# Antibody swaps against a polyketide cyclase family protein

The target was a protein of the polyketide cyclase / dehydrase and lipid transport family from the Terrabacteria group, possibly a single domain of it. The site was largely helical, with a hydrophobic, aromatic patch beside a run of arginines.

Target sequence: MYEFGESTVIRADLSAVWDTVTDVSAWPAWDPHEQQARLDGPFATGTTGWSKPRGGPATTWRLTEVVPRRRWASECDLPGGTLSGVTAYEPLDDRRIRCTKTIRVTGPLTPLFRFYFARRIRRDMLKTWAALETRSA

Starting antibody Fv: VH: EVQLVESGAEVKKPGSSVKVSCKASGYIFLNYINHWVRQAPGQGLEWMGGILPILGLAYYAQKFQGRVTITADESTSTAYMELSSLRSEDTAVYYCARYNRSDEEVGEVWGQGTTVTVSS VL: QSALTQPASVSGSLGQSVTISCTGTSSDLGGDSFVSWYQQHPGKAPNLMIYETTRASGVSNRFSGSKSGNTASLTISGLQAEDEADYYCSSEVIFDNVVFGGGTKLTVL

The two are predicted to dock like this:
Amino acid sequence: MYEFGESTVIRADLSAVWDTVTDVSAWPAWDPHEQQARLDGPFATGTTGWSKPRGGPATTWRLTEVVPRRRWASECDLPGGTLSGVTAYEPLDDRRIRCTKTIRVTGPLTPLFRFYFARRIRRDMLKTWAALETRSA
Amino acid sequence: EVQLVESGAEVKKPGSSVKVSCKASGYIFLNYINHWVRQAPGQGLEWMGGILPILGLAYYAQKFQGRVTITADESTSTAYMELSSLRSEDTAVYYCARYNRSDEEVGEVWGQGTTVTVSS
Amino acid sequence: QSALTQPASVSGSLGQSVTISCTGTSSDLGGDSFVSWYQQHPGKAPNLMIYETTRASGVSNRFSGSKSGNTASLTISGLQAEDEADYYCSSEVIFDNVVFGGGTKLTVL
Repeated sequence: MYEFGESTVIRADLSAVWDTVTDVSAWPAWDPHEQQARLDGPFATGTTGWSKPRGGPATTWRLTEVVPRRRWASECDLPGGTLSGVTAYEPLDDRRIRCTKTIRVTGPLTPLFRFYFARRIRRDMLKTWAALETRSA
Repeated sequence: EVQLVESGAEVKKPGSSVKVSCKASGYIFLNYINHWVRQAPGQGLEWMGGILPILGLAYYAQKFQGRVTITADESTSTAYMELSSLRSEDTAVYYCARYNRSDEEVGEVWGQGTTVTVSS
Repeated sequence: QSALTQPASVSGSLGQSVTISCTGTSSDLGGDSFVSWYQQHPGKAPNLMIYETTRASGVSNRFSGSKSGNTASLTISGLQAEDEADYYCSSEVIFDNVVFGGGTKLTVL
């Protein structure tokens, strides 16, 4: 099992941030790392989503936790394991939000993320949040 | 004691093939990408391709697609690079390398290089 | 047939600093790619010095890397005689492609 993540502070309205991130089909319009995305139902626990990120394979995932304006979690399968993520939004004041995303990998592909993908994924998280800040300003 | 030891020098005729071995020790072979880079005399570095042994996933530079085959043998912790249809311009030193790009450590370990000479 | 452009040579005096540039397109140096810098002494295998801005294990803090726009830079401060070598930049997309620059010969005067 391997866990990694990033955190940053953005200046944005929390409700605008939430509306932006829960509109999954619109992710390609603002997130530089998403080429296609859709959600097969409401943004709620149990709903299945699909996305094609830049530089990675298309994948099916499922929402595993949704706490409005606070956090959401998802999970997809890997050969012999899982890839899961938790994104959290902590309001610091009326204009600032601490964004945190933590990714957890299990199974035989764990070294792949530890030795090669984690740096890229963490860099991509920071770029996504910069784009989110711009979109939600 | 991470080490990569390559097979010995080769002299080959045009049109033949060469297979260079790269024996790894001192680390978990399945967990790391093994890359191949060559360098012709007096020239720069040229990436050929790589493999991740746990997936058997090999990938290649476009220039070598169709002529190069990279494989790994988990039981001997050995990677192989085979280059076919040799030409005189394939005369070079061929290196294998293990890449690590983790948060804990950035590094590479290189083999000593295998000289391949292609001549009539 | 390098897509990354480096000067053929640079020089500097003992104790001074030099900067070696590596210029490419946005597809080579932007997006999903990572830049590395390698040092190679004659007759030896290349040695990884810098991955993006992170020094490889055991590399002196005299070596630093940066990137701005489509140009990556390697800076070597406090030049020493042993720094005389060939230096290569590379652009790496994991499980896809690696491209090397043409190399720069550093001469220490």

Every structure and every effect on binding came from computation rather than experiment. Binder residues are marked heavy or light and numbered sequentially along each chain; all other residues belong to the target.

At the start, CDR-H1 and CDR-H2 covered the hydrophobic patch between target Pro108 and Tyr116. CDR-H3 ran along Phe115 and Arg119, while the light chain faced Phe117, Arg119, Arg120 and Arg123. Each trial was built on, and compared with, the best design so far, called the current lead.

## Around target Arg119

Trial 1. The sequence containing heavy D103E was predicted to bind about as tightly as the start. In CDR-H3, heavy Asp103 had formed a salt bridge with Arg122. The longer glutamate kept it, packed against Arg119 and Arg122, and added a salt bridge to Arg119 and a hydrogen bond to its backbone. Elsewhere, heavy Leu55 left Leu109 and light Ile94 left Phe117, which may have cancelled the gain. The swap was not kept.

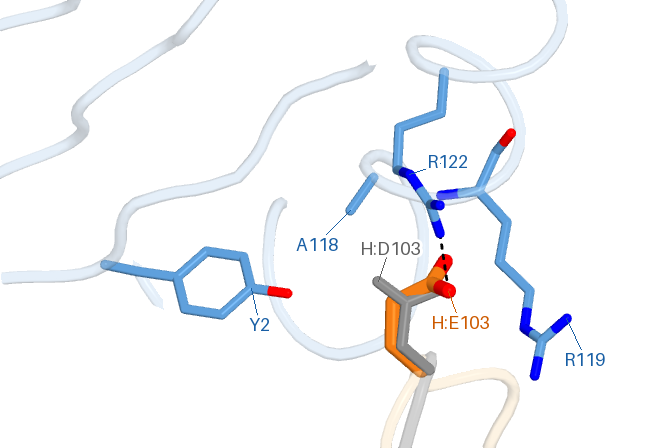
Heavy D103E, with the old side chain in gray, the new one in orange, and target residues including Arg119 and Arg122 in blue. In every panel, a dashed line is a polar contact in that particular model; the text counts only contacts that most of the models share.

Trial 2. Light Y51K, in the framework, weakened predicted binding. Light Tyr51 had rested against Arg119, whereas the lysine variant could not be placed reliably on the target. Trading a flat ring for a positive charge beside an arginine was a plausible cause.

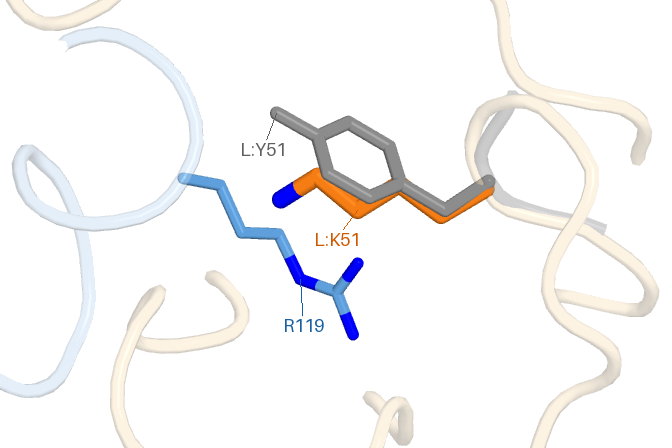
Light Y51K beside target Arg119, with the variant laid onto the earlier design's pose.

## CDR-H1 and the aromatic patch

Trial 3. In the heavy Y32E variant, the binder's modelled hold on the target was weaker. Heavy Tyr32 had packed against Phe115, and with glutamate no dependable binding arrangement emerged. A carboxylate, which is costly to remove from water, was probably a poor partner for that nonpolar ring.

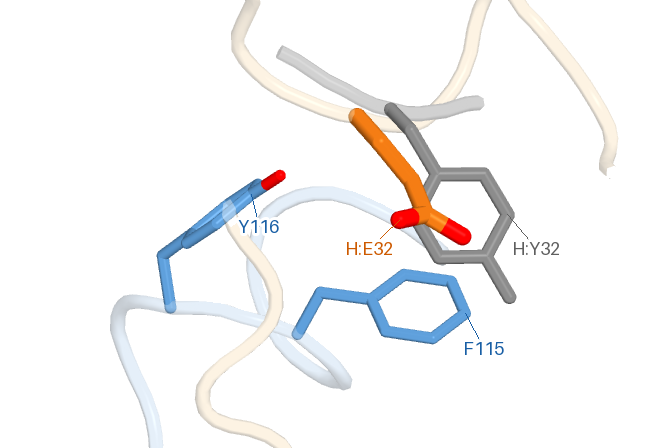
Heavy Y32E with target Phe115 and Tyr116.

Trial 4. The sequence containing heavy I33P was predicted to bind far more tightly. Heavy Ile33 had packed against Tyr116 and hydrogen-bonded to it through the backbone. Proline, which has no backbone NH, kept only the packing. Tyr116 also lost its bond to the backbone of heavy Tyr99 and took light Glu92 as a partner instead. Heavy Ile54 gained contact with Leu109 and light Ile94 with Arg120, although light Phe95 left Leu112. An unfavorable approach of light Asp32 to Asp124 disappeared. Proline may have stiffened the loop and seated Tyr116 better between the chains. This variant became the current lead.

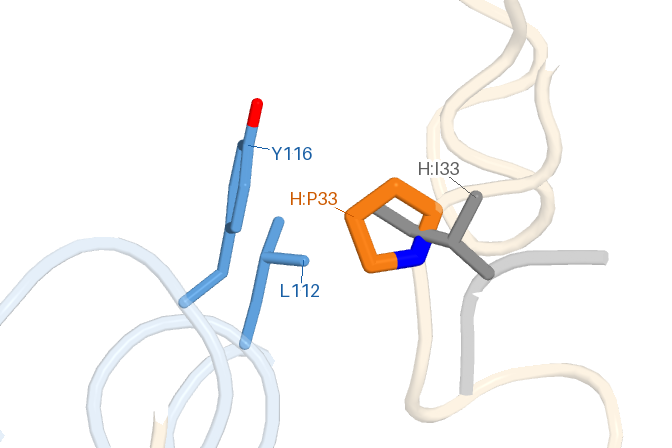
Heavy I33P with target Leu112 and Tyr116.

## Where the heavy and light chains meet

Trial 5. Heavy R101S, in CDR-H3, weakened computed binding. Heavy Arg101 had lain against Tyr116 while its backbone bonded to Phe115 and Arg119. Serine preserved those bonds and added others to Arg120 and the Tyr116 backbone, but gave up the packing. Light Asp32 also lost a salt bridge with target Arg54. The new polar contacts apparently could not replace a long side chain against the ring.

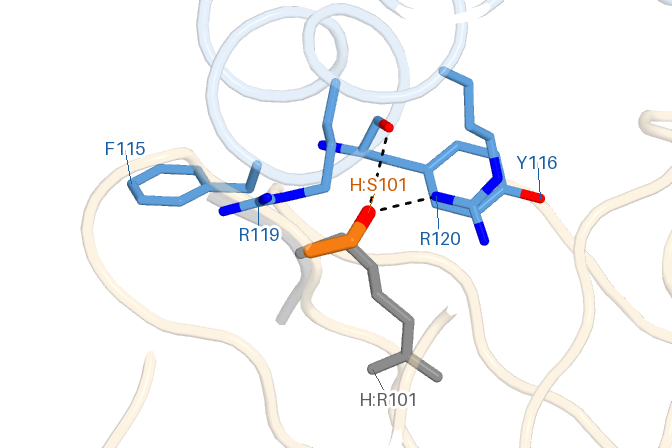
Heavy R101S with target Phe115, Tyr116, Arg119 and Arg120.

Trial 6. In the light T54W+E92V variant, the predicted hold was far weaker. Light Thr54 in CDR-L2 had only grazed Arg119, while light Glu92 in CDR-L3 had hydrogen-bonded to Tyr116. Neither replacement made a consistent contact, and the antibody sat differently on the target. The lost bond, the added bulk or both could have been responsible.

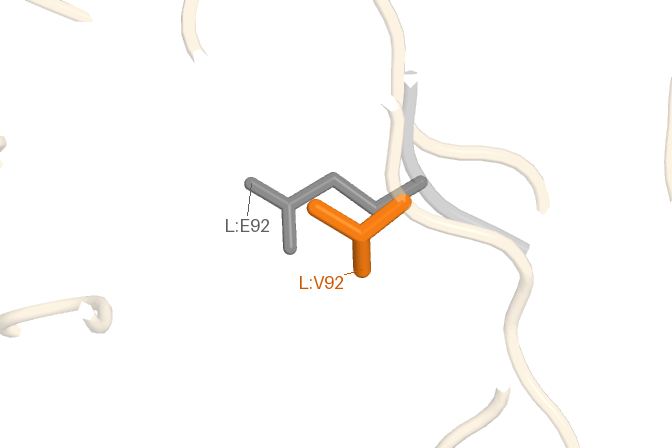
Light E92V, with the old binder laid onto the variant's pose and no target residue near enough to draw.

## The CDR-H1 and CDR-L1 flanks

Trial 7. The sequence containing heavy N31L bound more loosely in the model. Heavy Asn31 had touched both Pro111 and Phe115, but leucine reached only Pro111, and heavy Ile54 slipped off Pro108. Fit seemed to matter more than added hydrophobicity at this edge of the patch.

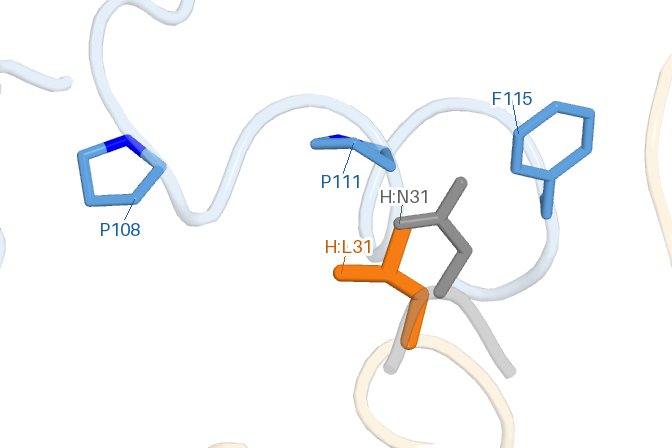
Heavy N31L with target Pro108, Pro111 and Phe115.

Trial 8. Light F34E, in CDR-L1, left predicted binding about as it was. Light Phe34 had lain against Arg120 and Arg123. Glutamate retained only the Arg120 contact and formed no salt bridge. The backbone of light Asp32 gained a bond to Arg120 as that of light Gly31 lost its bond to Arg123. General attraction to this basic surface may have offset the lost packing. The current lead stayed unchanged.

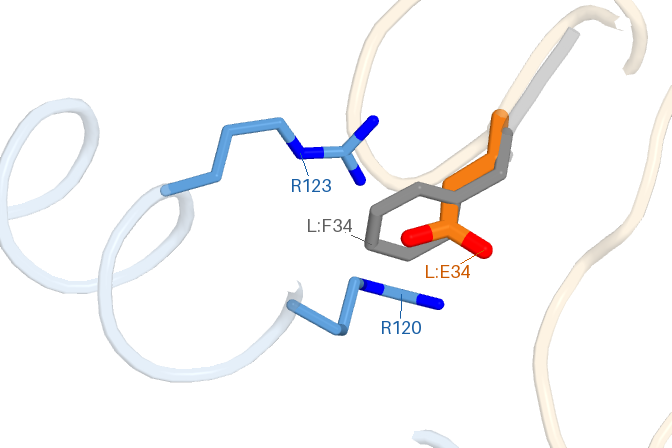
Light F34E with target Arg120 and Arg123.

## CDR-H3 and the neighboring light framework

Trial 9. In the heavy N100P variant, the computed hold was far weaker. Heavy Asn100 had merely brushed Phe115, so its direct contact did not explain the loss, and the variant gave no trustworthy complex to inspect. Proline may have distorted the adjoining backbone that bonded to Phe115 and Arg119.

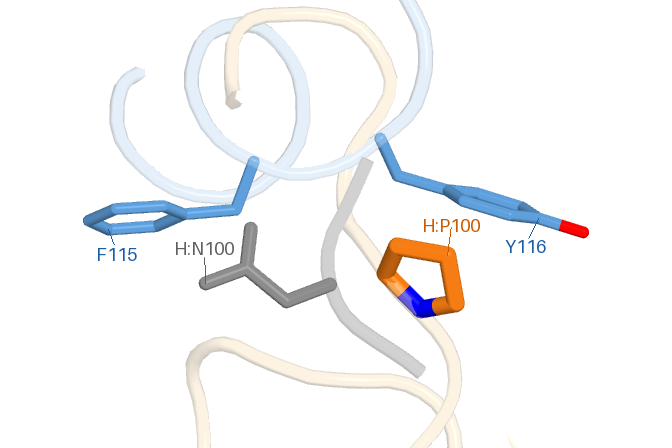
Heavy N100P near target Phe115 and Tyr116, with the variant laid onto the earlier design's pose.

Trial 10. The sequence containing heavy R101M was predicted to bind more loosely. Methionine preserved the backbone bonds to Phe115 and Arg119 but, like serine, lost the packing against Tyr116. Heavy Ile54 and heavy Leu55 gained contact with Leu112, while the former left Pro108. Length alone seemed insufficient, suggesting that arginine's flat, charged tip suited the tyrosine ring.

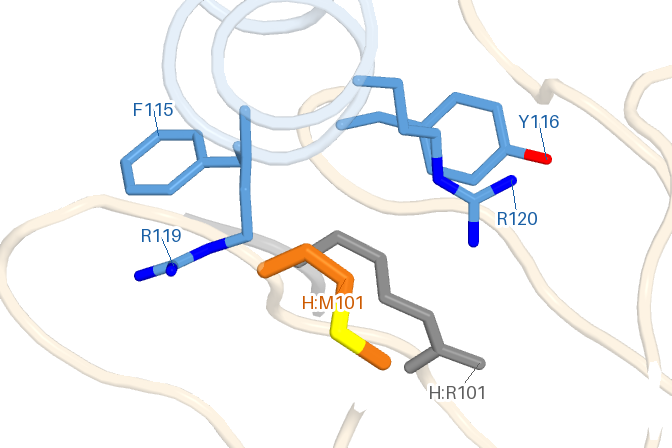
Heavy R101M with target Phe115, Tyr116, Arg119 and Arg120.

Trial 11. Heavy S102D + light Y51W, in CDR-H3 and the framework, greatly weakened predicted binding. The aspartate kept serine's contacts with Phe115 and Arg119 and formed a salt bridge with Arg114, but heavy Glu104 lost its own bridge to that arginine. The tryptophan extended tyrosine's packing from Arg119 to Arg120, and heavy Asp103 gained hydrogen bonds to target Tyr2 and Arg119. These contacts did not account for so large a loss, and neither swap could be blamed alone.

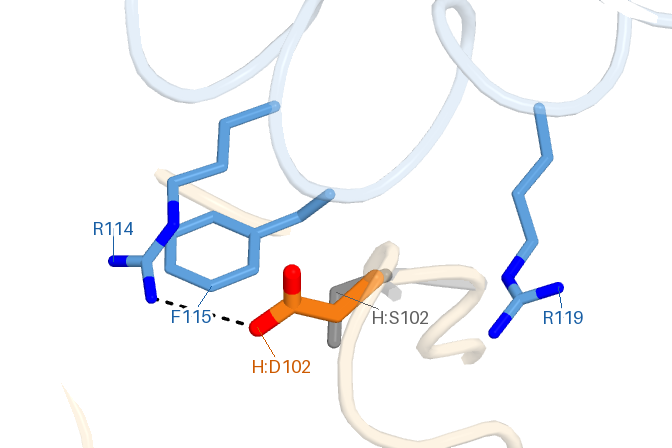
Heavy S102D with target Arg114, Phe115 and Arg119.

Trial 12. In the heavy R101D variant, the modelled hold was far weaker. Aspartate kept the backbone bond with Phe115 and made a salt bridge with Arg119, but the Tyr116 packing was again lost. Arg119 also lost its bonds to the backbone at heavy positions 101 and 102, along with its contact with light Tyr51. The new charge pair probably drew Arg119 out of a better arrangement.

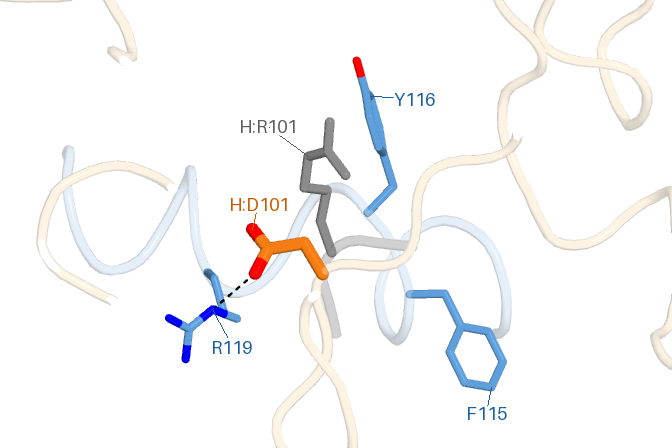
Heavy R101D with target Phe115, Tyr116 and Arg119.

Trial 13. The sequence containing light Y51N was computed to bind more loosely. Asparagine replaced the ring's packing against Arg119 with a hydrogen bond. Arg119 gained contact with heavy Val106 but lost its bond to the heavy Ser102 backbone. Together with the lysine result, this suggested that tyrosine helped position Arg119 against CDR-H3.

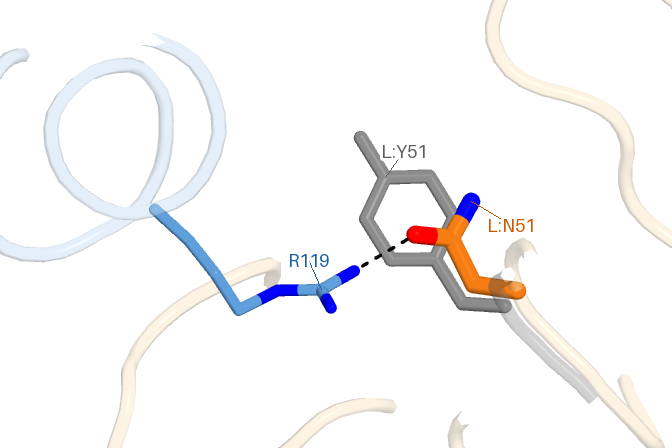
Light Y51N with target Arg119.

Trial 14. Heavy R101W+V106M, both in CDR-H3, sharply weakened predicted binding. Tryptophan packed against Leu112, Phe115 and Tyr116 but lacked arginine's backbone bonds to Phe115 and Arg119. Methionine skimmed Phe115, whereas valine had skimmed Arg119. The antibody shifted, and heavy Asn31 and heavy Tyr32 came off the hydrophobic patch. The added bulk may have displaced CDR-H1, though the swaps were not tested separately.

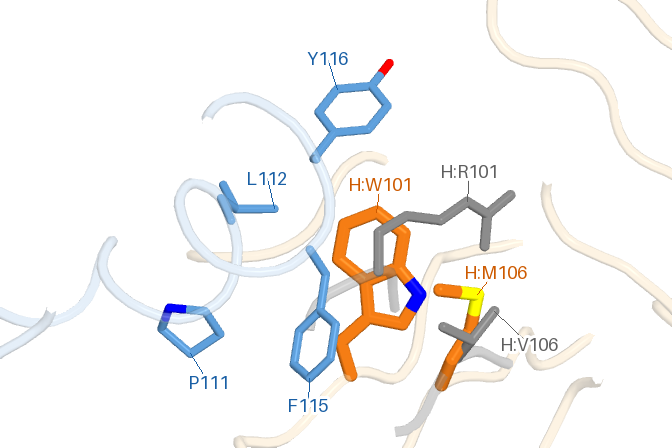
Heavy R101W+V106M with target Pro111, Leu112, Phe115 and Tyr116, the old binder laid onto the variant's pose.

## CDR-L3, CDR-H2 and CDR-L1

Trial 15. In the light I94S variant, the predicted hold was stronger. Light Ile94 in CDR-L3 had packed against Phe117 and Arg120, while serine only just reached Arg120. Light Phe95 now lay against Tyr116, and light Asp32 formed a salt bridge with Lys127. Heavy Ile54 lost contact with Pro108, and light Gly31 lost its backbone bond to Arg123. The smaller side chain may have let the neighboring light loops settle more favorably. This variant, still carrying heavy I33P, became the current lead.

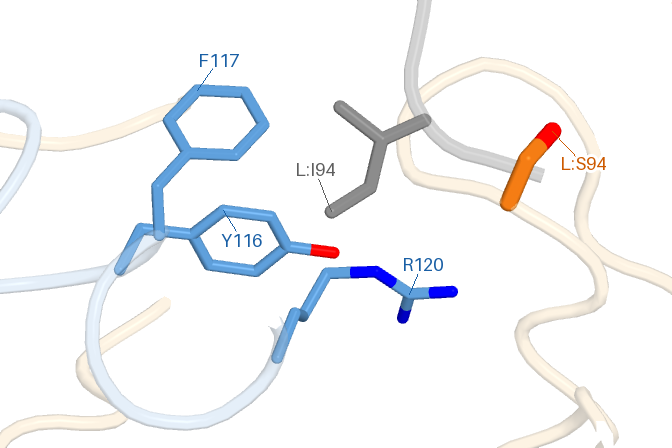
Light I94S with target Tyr116, Phe117 and Arg120.

Trial 16. The sequence containing heavy L52F + light G31D was predicted to bind more tightly. In CDR-H2, heavy Leu52 had touched Leu112 and Phe117, and phenylalanine kept both while also reaching Tyr116. In CDR-L1, light Gly31 had bonded to Lys127 through its backbone, whereas aspartate made only glancing contact with Arg123 and Lys127. Fuller aromatic packing, an acid near basic residues or both may have helped. The swaps were carried forward together.

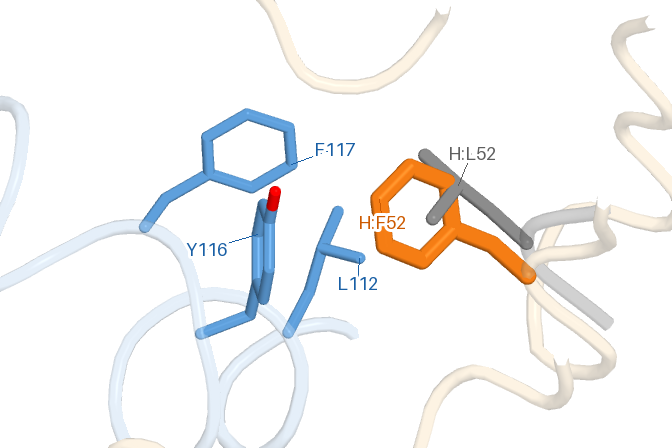
Heavy L52F with target Leu112, Tyr116 and Phe117.

## The whole interface

The best design combined heavy I33P+L52F with light G31D+I94S. Its predicted binding was far stronger than that of the start, and its interface was modelled with confidence.

Final sequence: VH: EVQLVESGAEVKKPGSSVKVSCKASGYIFLNYPNHWVRQAPGQGLEWMGGIFPILGLAYYAQKFQGRVTITADESTSTAYMELSSLRSEDTAVYYCARYNRSDEEVGEVWGQGTTVTVSS VL: QSALTQPASVSGSLGQSVTISCTGTSSDLGDDSFVSWYQQHPGKAPNLMIYETTRASGVSNRFSGSKSGNTASLTISGLQAEDEADYYCSSEVSFDNVVFGGGTKLTVL

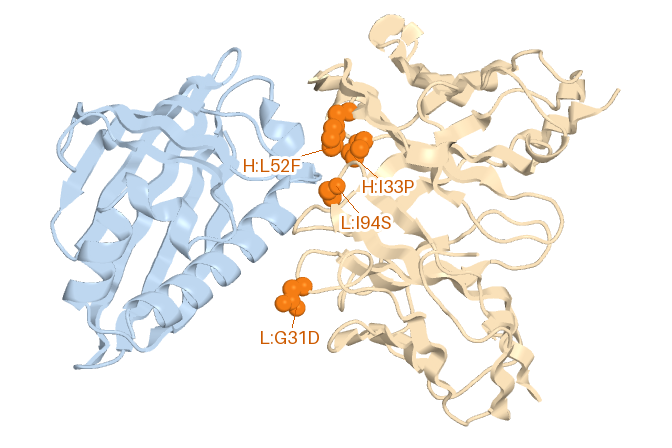
The whole final complex, with the target in pale blue, the binder in pale orange, and side chains that differ from the start as orange spheres.

The predictions favored a binder that enclosed target Tyr116, using proline at heavy 33, arginine at heavy 101, phenylalanine at light 95 and a hydrogen-bonding glutamate at light 92. Heavy Asn31 and heavy Tyr32 covered Phe115, while hydrophobic CDR-H2 residues covered Leu109 and Leu112. A small serine was preferred to isoleucine at light 94. Heavy Phe52 and light Asp31 were supported only as a pair.

On the basic side, the favored designs held Arg119 between light Tyr51 and the backbone of heavy positions 101 and 102. Acids met the surrounding charges: heavy Glu104 with Arg114, heavy Asp103 with Arg122, light Glu92 with Arg120, light Glu52 with Arg123 and light Asp32 with Lys127.

The predictions disfavored proline at heavy 100, leucine at heavy 31, glutamate at heavy 32, and every variant that replaced heavy Arg101 or light Tyr51. Extra salt bridges or larger side chains brought no predicted benefit where they disturbed the existing fit around Phe115, Tyr116 and Arg119.